Mutations in a minibinder against a COMM domain-containing protein from Cuscuta

The target is a COMM domain-containing protein from Cuscuta, possibly one domain of a longer chain.

Target sequence: MNSGSVWEHLPLLVRANSKESVEYIFQALWRTRKTGLDAADRRLFQEMLNLPGGDSDLDPLLVCLRILIRRCVFEGVKKDEIQMLFPDGVLPELQRLLTLLLQKFQKEWQEDVANDRQQVVLRQGNDNSEA

Starting binder, 94 residues: PSDDEEIDEALEEALKRQVEIYPELKKYLKEEVPKMSLEEKKKAAKEVWRAGIMLTPEQRKEIVRLIIEVLGAEVAKENFKDDKEFQILFKEVQ

Modelled complex:
Amino acid sequence: MNSGSVWEHLPLLVRANSKESVEYIFQALWRTRKTGLDAADRRLFQEMLNLPGGDSDLDPLLVCLRILIRRCVFEGVKKDEIQMLFPDGVLPELQRLLTLLLQKFQKEWQEDVANDRQQVVLRQGNDNSEA
Amino acid sequence: PSDDEEIDEALEEALKRQVEIYPELKKYLKEEVPKMSLEEKKKAAKEVWRAGIMLTPEQRKEIVRLIIEVLGAEVAKENFKDDKEFQILFKEVQ
């Protein structure tokens, strides 16, 4: 049993202290889903979240958020099922906040994935065109 | 998609919980933990530290001071040797 569960770091998100900061974090994580955060974004997140421990606090939080985002977008989770994604012990107020954020961005993110697949198909077709 | 007002409200409620937790953790460290055995104090201090992870840095620093008060500096330093934030704040309150 993992007593040092990464989920214990999820409340660090509240340190961002504004809707705009929390939304920026979510959108930045989505934007960098394939590339990972660069050093500048990591420093910005550490500042926005006030993390004196640096990456040792940031990394577990990012793992949690990326897991939630992936499940929300790629695993057939309906909008009204998002609140079921959280392990036991996550504060209800934090669950509510995260549910609303994921619900807000879910459709946009799913459309991004669909558009990405269309661009891959078009690129492969151009490279292998029979015309 | 959720209303932006609902997200603001949910964040405000999470921030209120942050404010409510702080005096509870201080009271516990001041009033209940001192009555415990040394091994129970070590465990309780780790539980407090985990429960307060969303507190502001200034509140976290005060929690460090209270943990030092109940464990003593040497025991506290060893109890949290693998916690980078604790060690940074420990140095600041010395």

Structures and binding effects in this document are all computed by models; none is an experimental finding.

Trial 1. The mutation is A10→I, in the binder's first helix. In the starting design, which serves as the first baseline, the small A10 side chain rests against target residues R96 and L97. Against the target, the A10→I variant is predicted to perform far worse than the baseline, which therefore stays in place. I10 keeps both neighbors and adds target E93, while binder R17 gains a salt bridge to the same glutamate. Elsewhere, binder E85 loses its salt bridge to target R15, and L15 and I88 lose their contacts with V14 and P52. A likely reason is size: isoleucine is much bulkier than alanine, and the room it takes may cost contacts elsewhere.

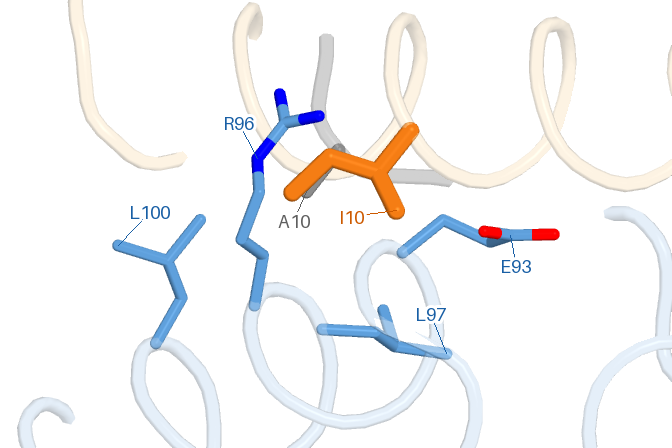
Close-up of A10→I, with the old side chain in gray, the new one in orange and target residues E93, R96, L97 and L100 in blue. These views use one predicted model apiece and draw its polar contacts as dashes; the text follows the consensus of the predictions, so the two can differ.

Trial 2. Two neighbors near the start of helix 1 change together: D3→E/D4→S. D3 has no steady contact with the target. D4 lies against target K19 and forms a salt bridge with K104, but it also sits near E23, which carries the same negative charge. There is reason to expect that D3→E/D4→S makes binding to the target neither stronger nor weaker, and the baseline is kept. E3 now touches K104, and S4 hydrogen-bonds to K19. The binder's M54 no longer reaches L91. Perhaps the lost salt bridge is balanced by relief from the repulsion at E23.

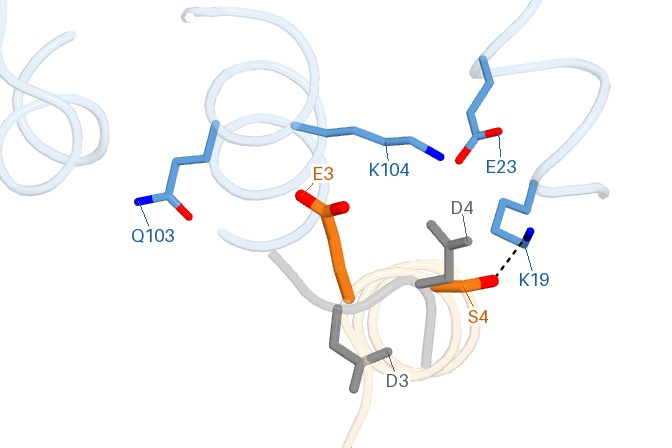
Close-up of D3→E and D4→S, with target residues K19, E23, Q103 and K104.

Trial 3. The mutations are P1→W, in the loop at the binder's first residue, and E13→D, in helix 1. P1 has no steady target contact; E13 lies against target E93, a residue of like charge. With P1→W/E13→D installed, the binder is predicted to prove equivalent to the baseline, so nothing is carried forward. W1 finds no steady contact either, large and aromatic as it is. D13 exchanges its place beside E93 for a salt bridge with R96. That pairing of opposite charges looks favorable, yet it brings no visible predicted gain, and the contacts do not say why.

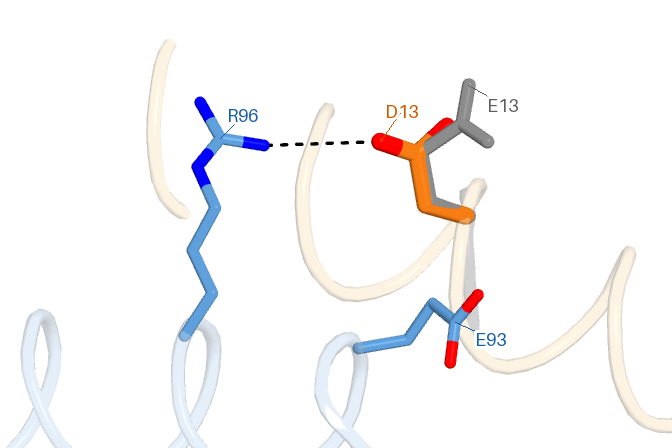
Close-up of E13→D, with target residues E93 and R96.

Trial 4. The pair here is D4→S/D8→E, one helical turn apart in helix 1. D4 has the contacts already described: K19, the salt bridge to K104, and the uneasy closeness to E23. D8 rests against K19. Against the target, the D4→S/D8→E variant is predicted to perform on par with the baseline, which remains unchanged. S4 again forms a hydrogen bond to K19, and E8 stays against the same lysine. Since glutamate keeps the negative charge of aspartate and adds only a little length, a small net effect beside K19 is unsurprising.

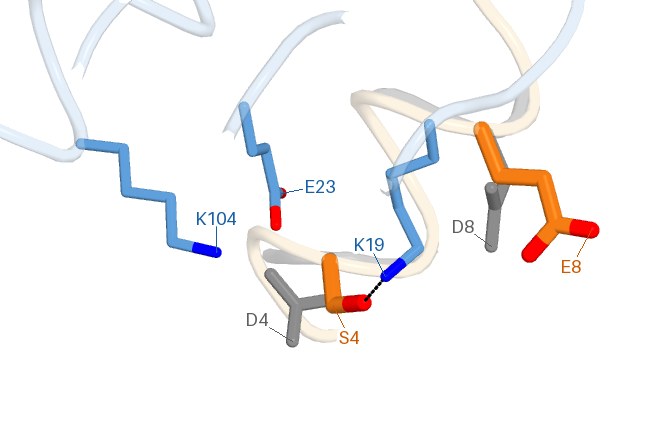
Close-up of D4→S and D8→E, with target residues K19, E23 and K104.

Trial 5. E85→D changes a residue in helix 5, at the other end of the interface from D4. E85 forms a salt bridge with target R15 and lies against P52, although target D57, of like charge, is close by. There is reason to expect that E85→D makes binding to the target weaker, and the baseline is retained. D85 keeps only the unfavorable neighbor, D57; the contacts with R15 and P52 are gone. M54 loses V14 and L91, P57 loses N50, and A14 gains E93. Aspartate has the same charge but a shorter side chain, which probably leaves it unable to hold R15.

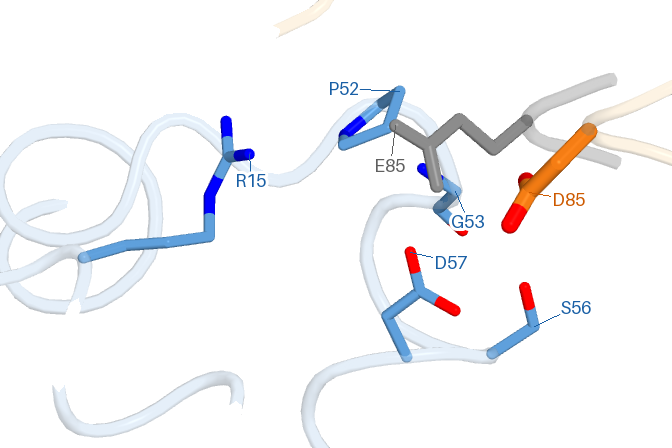
Close-up of E85→D, with target residues R15, P52, G53, S56 and D57.

Trial 6. The mutation is I7→L in helix 1. I7 sits among target residues K19, L100, L101 and K104, a partly greasy surface edged by lysines. With I7→L installed, the binder is predicted to prove equivalent to the baseline, which stays. L7 holds on to K19 and L101, picks up E23, and gives up L100 and K104. Nearby, D8 gains a salt bridge with K19, while M54 loses L91. Leucine and isoleucine are equally greasy and about the same size, so the site may tolerate either shape.

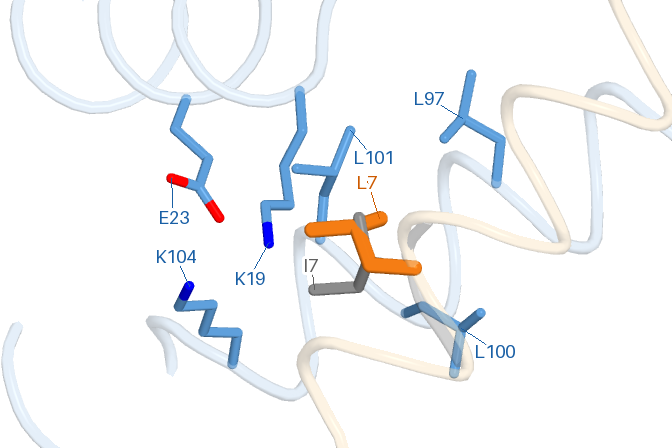
Close-up of I7→L, with target residues K19, E23, L97, L100, L101 and K104.

Trial 7. Two distant positions change: E6→M in helix 1 and R60→D in helix 3. E6 lies against target L100. R60 stands near target R15, a residue with the same positive charge. Against the target, the E6→M/R60→D variant is predicted to perform far worse than the baseline, which is kept. M6 still touches L100, and D60 has no steady target contact. The binder's central loop suffers: I53 loses H9 and its backbone hydrogen bond to R15, and P57 loses N50. Removing a like charge near R15 might have been expected to help, so the contacts at the two mutated sites do not explain the drop, nor can it be assigned to either mutation.

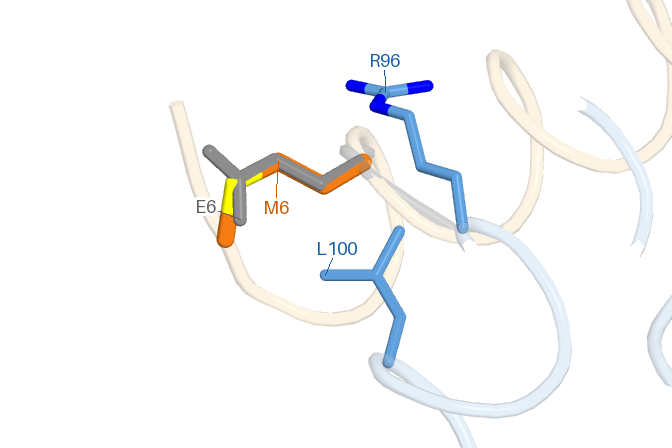
Close-up of E6→M, with target residues R96 and L100.

Trial 8. M54→L falls in the loop between helices 2 and 3. M54 reaches three greasy target residues, P11, V14 and L91. There is reason to expect that M54→L makes binding to the target much weaker, and the baseline holds. L54 keeps P11 and V14 but not L91. L11 gains V14, A14 gains E93, and L15 loses N17. Methionine is longer and more flexible than leucine, which may matter in reaching across this surface. The missing L91 contact is not a full explanation, because the equivalent designs of trials 2 and 6 lose it too.

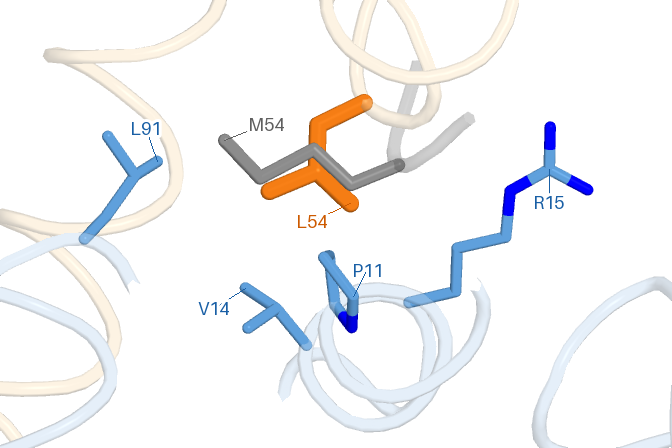
Close-up of M54→L, with target residues P11, V14, R15 and L91.

Trial 9. The mutation is L15→K in helix 1. L15 lies against target V14 and N17, one greasy residue and one polar. With L15→K installed, the binder is predicted to prove superior to the baseline, and this design becomes the new baseline. K15 gives up those two contacts and instead hydrogen-bonds, through its side chain, to the target's backbone at V14 and A16. A14 also gains E93. The likely reason is polarity: lysine can satisfy exposed polar backbone, which leucine cannot do.

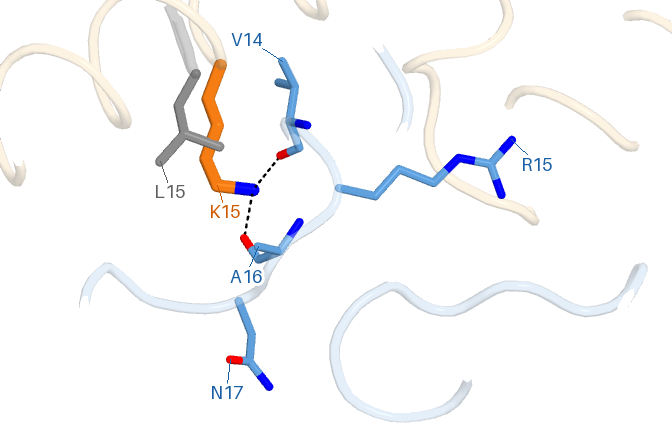
Close-up of L15→K, with target residues V14, R15, A16 and N17.

Trial 10. On the new baseline, L11→M in helix 1 is combined with E85→I in helix 5. L11 rests against target S18 and L97; E85 has its salt bridge to R15, its contact with P52 and its like-charged neighbor D57. Against the target, the L11→M/E85→I variant is predicted to perform far worse than the baseline, which stays. M11 touches more of the target than before, with A16 and V22 added to S18 and L97, while I85 has no steady contact. I53 and L55 both lose their backbone hydrogen bonds to R15, and M54 loses L91. Isoleucine has no charge to offer R15, a probable part of the loss, though the share due to L11→M is unknown.

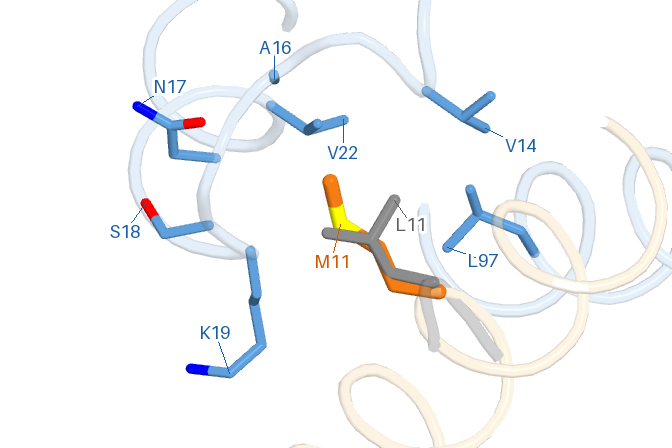
Close-up of L11→M, with target residues V14, A16, N17, S18, K19, V22 and L97.

Trial 11. D8→E in helix 1 is paired with E85→D in helix 5. D8 touches target K19, and E85 keeps the role it has had throughout, bound to R15 and resting on P52 near D57. There is reason to expect that D8→E/E85→D makes binding to the target much weaker; the baseline is unchanged. E8 still meets K19, but D85 has no steady contact. Binder R50 loses its salt bridge with target E8, and I53 loses L12 and its backbone hydrogen bond to R15. L11 and K15 gain greasy contacts that do not make up for this. As in trial 5, the shorter acid appears unable to keep R15, although two mutations are present here.

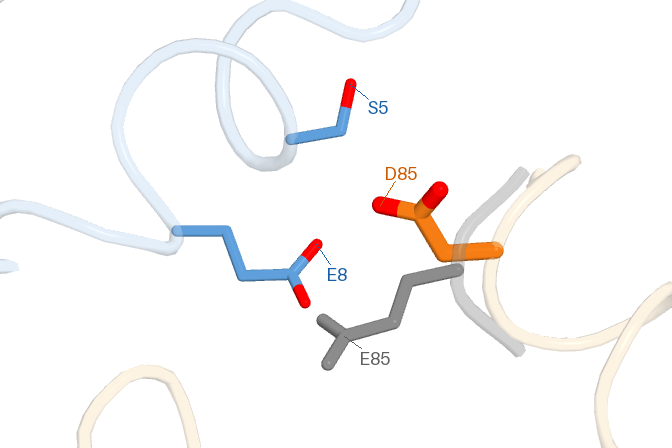
Close-up of E85→D, with the old binder laid onto the new pose and target residues S5 and E8.

Trial 12. D4→S is made alone. D4 still has its contact with K19, its salt bridge to K104 and its like-charged neighbor E23. With D4→S installed, the binder is predicted to prove equivalent to the baseline, and the baseline is kept. S4 makes only slight contact with K19 and E23. A whole salt bridge disappears at no clear predicted cost, which suggests that the attraction to K104 is largely offset by repulsion from E23.

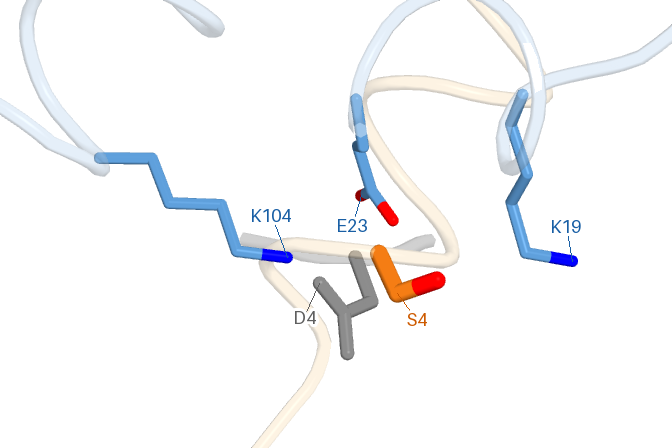
Close-up of D4→S, with target residues K19, E23 and K104.

Trial 13. Two mutations share one face of helix 1: D4→N/I7→F. D4 has the contacts just given, and I7 now lies against target K19, L100 and L101. Against the target, the D4→N/I7→F variant is predicted to perform worse than the baseline, which remains. N4 keeps K19 without the salt bridge. F7 also keeps K19 but loses both leucines, and M54 loses L91. The flat, larger aromatic ring of phenylalanine may not fit where isoleucine does, though the two mutations are not separated here.

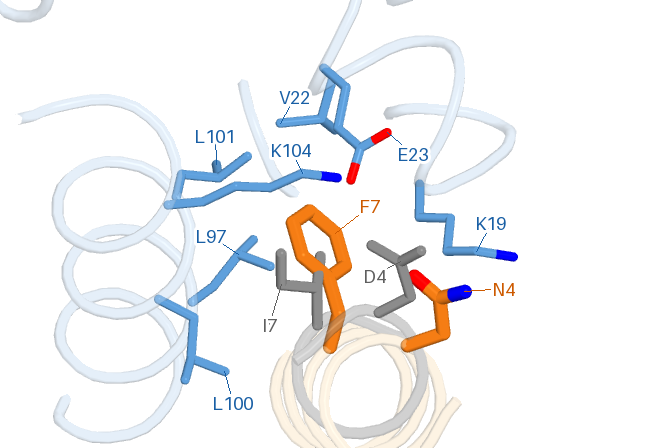
Close-up of D4→N and I7→F, with target residues K19, V22, E23, L97, L100, L101 and K104.

Trial 14. L11→A in helix 1 is joined by R60→K in helix 3. L11 sits on target S18 and L97, while R60 is close to the like-charged R15. There is reason to expect that L11→A/R60→K makes binding to the target much weaker, so the baseline stays. A11 scarcely meets L97, and K60 has no steady contact. K15 loses its hydrogen bond to the backbone of V14, I53 loses its own to R15, and K84 loses G53. Alanine is too small to fill leucine's place, the most probable reason, though R60→K may contribute.

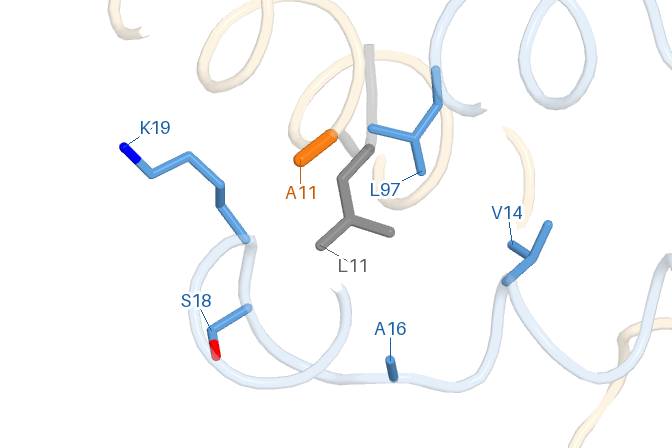
Close-up of L11→A, with target residues V14, A16, S18, K19 and L97.

Trial 15. The mutations are D8→L in helix 1 and K43→E in helix 2. D8 touches target K19, and K43 has no steady target contact. With D8→L/K43→E installed, the binder is predicted to prove superior to the baseline, and both mutations are carried into a new one. L8 still lies against K19, and E43 remains without a steady contact. Leucine can rest on the greasy stretch of a lysine side chain, but aspartate offered an opposite charge, so the contacts leave the gain unexplained. Neither mutation can be credited alone.

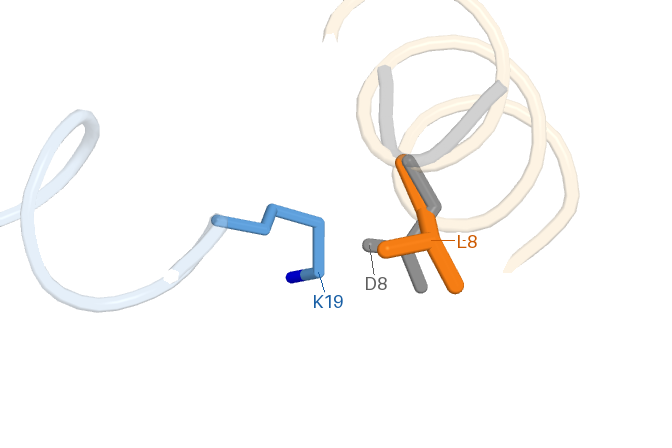
Close-up of D8→L, with target residue K19.

Trial 16. D3→E, near the start of helix 1, is made alone. D3 has no steady target contact in the baseline. Against the target, the D3→E variant is predicted to perform on par with the baseline, which is kept. E3 reaches K104, and K15 gains V14, but E13 now presses against E93, a residue of like charge. The attraction gained at K104 may be cancelled by that repulsion.

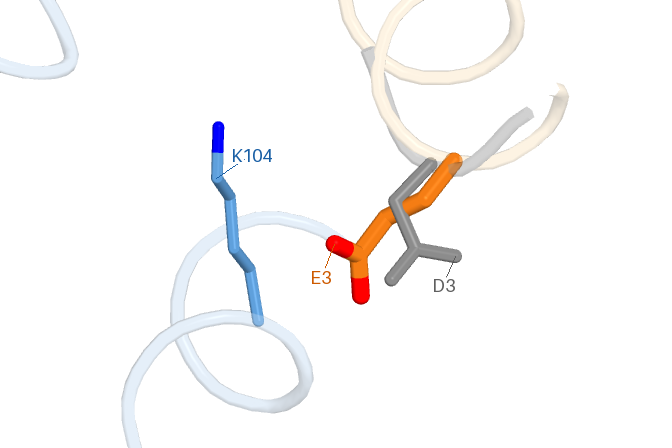
Close-up of D3→E, with target residue K104.

Trial 17. E85→Y returns to helix 5, this time without a partner. E85 holds R15 by a salt bridge and rests on P52, with D57 nearby. There is reason to expect that E85→Y makes binding to the target much weaker, and the baseline stands. Y85 only grazes P52. I53 loses its backbone hydrogen bond to R15, and K84 loses G53; new contacts from L11 to V22 and from K15 to V14 do not compensate. Tyrosine is large and uncharged, so it cannot replace the salt bridge to R15.

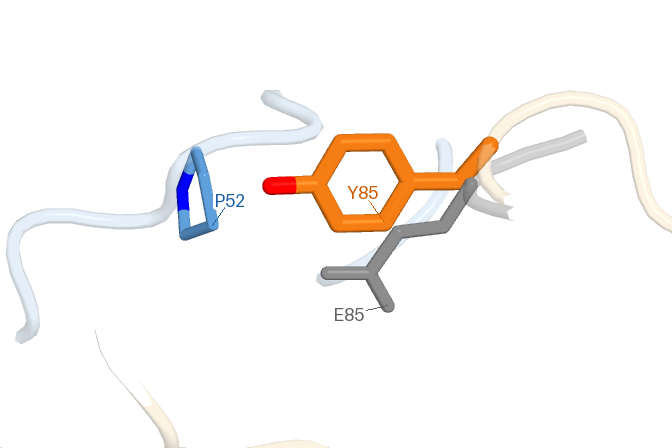
Close-up of E85→Y, with the old binder laid onto the new pose and target residue P52.

Trial 18. K15→L in helix 1 is combined with K84→L in helix 5. K15 hydrogen-bonds to the target's backbone at V14 and A16, and K84 rests on G53. With K15→L/K84→L installed, the binder is predicted to prove inferior to the baseline, which is retained. L15 goes back to touching V14 and N17, L84 stays on G53, and A14 loses E93. The loss of the K15 hydrogen bonds is a plausible reason and agrees with trial 9, but the effect of K84→L is not isolated.

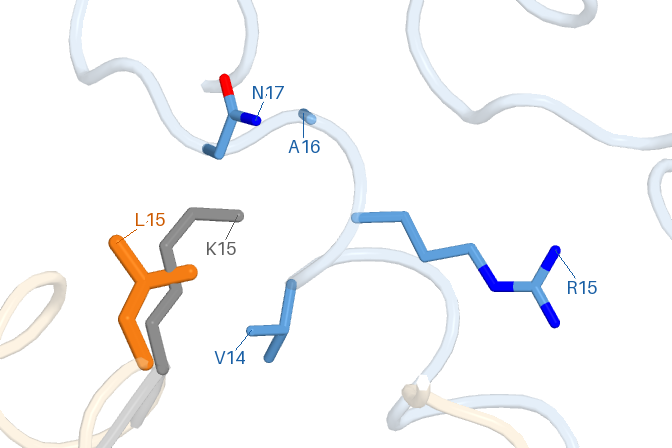
Close-up of K15→L, with target residues V14, R15, A16 and N17.

Trial 19. D4→S is combined with Y22→L, both in helix 1. D4 forms salt bridges with target K19 and K104 while lying near E23; Y22 has no steady target contact. Against the target, the D4→S/Y22→L variant is predicted to perform better than the baseline, and it replaces it. S4 hydrogen-bonds to K19, and L22 still touches nothing steadily. Q18 gains V14, while I7 loses K19. D4→S made no clear difference alone on an earlier baseline, but that does not prove Y22→L responsible here, and the contacts do not settle it.

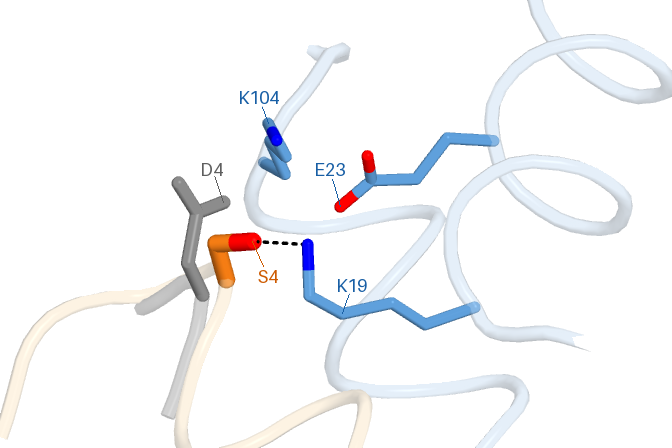
Close-up of D4→S, with target residues K19, E23 and K104.

The best design overall is the one from trial 19. It carries D4→S, D8→L, L15→K, Y22→L and K43→E, and is predicted to bind far better than the starting design.

Final binder: PSDSEEILEALEEAKKRQVEILPELKKYLKEEVPKMSLEEKKEAAKEVWRAGIMLTPEQRKEIVRLIIEVLGAEVAKENFKDDKEFQILFKEVQ

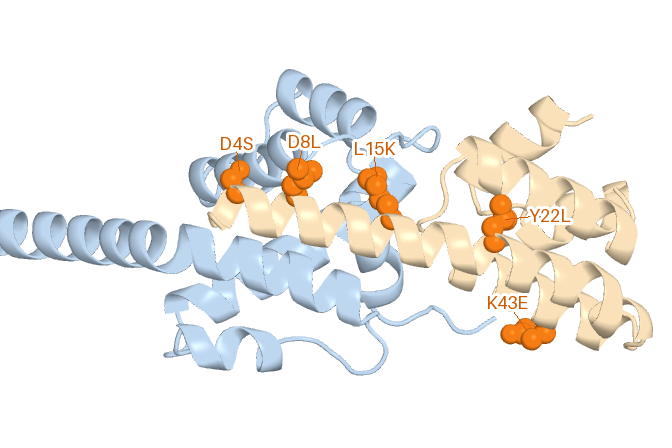
The whole final complex, with the target in pale blue, the binder in pale orange and the side chains that differ from the start as orange spheres.

What this target wants from a binder, as far as the predictions go, is a first helix with a greasy face and polar edges, a well-placed loop, and an acid in helix 5.

In helix 1, positions 7 and 11 face the target's greasy surface around L97, L100 and L101. Position 7 accepts isoleucine or leucine; phenylalanine is doubtful, having been tried only beside another mutation. Leucine is the safe choice at position 11, since both replacements came with large predicted losses, each in company. Position 10 favors a small side chain, and isoleucine there is best avoided. Position 15 favors lysine, which can hydrogen-bond to the target's backbone at V14 and A16.

Near K19, E23 and K104, more negative charge is not clearly better. Serine serves as well as aspartate at position 4, and glutamate at position 3 changes little. Leucine at position 8 belongs to an improved design, but its own share is unknown.

In the loop, M54 lies on P11, V14 and L91, and leucine is a poor substitute. I53 and L55 offer backbone hydrogen bonds to R15, and the I53 bond is missing from several of the weakest predicted designs.

Position 85 gives the steadiest lesson. Glutamate pairs with R15 and rests on P52; aspartate, isoleucine and tyrosine all lose that pairing, and every design containing one of them is predicted to be worse. The predictions favor leaving this glutamate alone. They also leave R60 in place despite its closeness to R15, though both of its replacements were tried only alongside other mutations.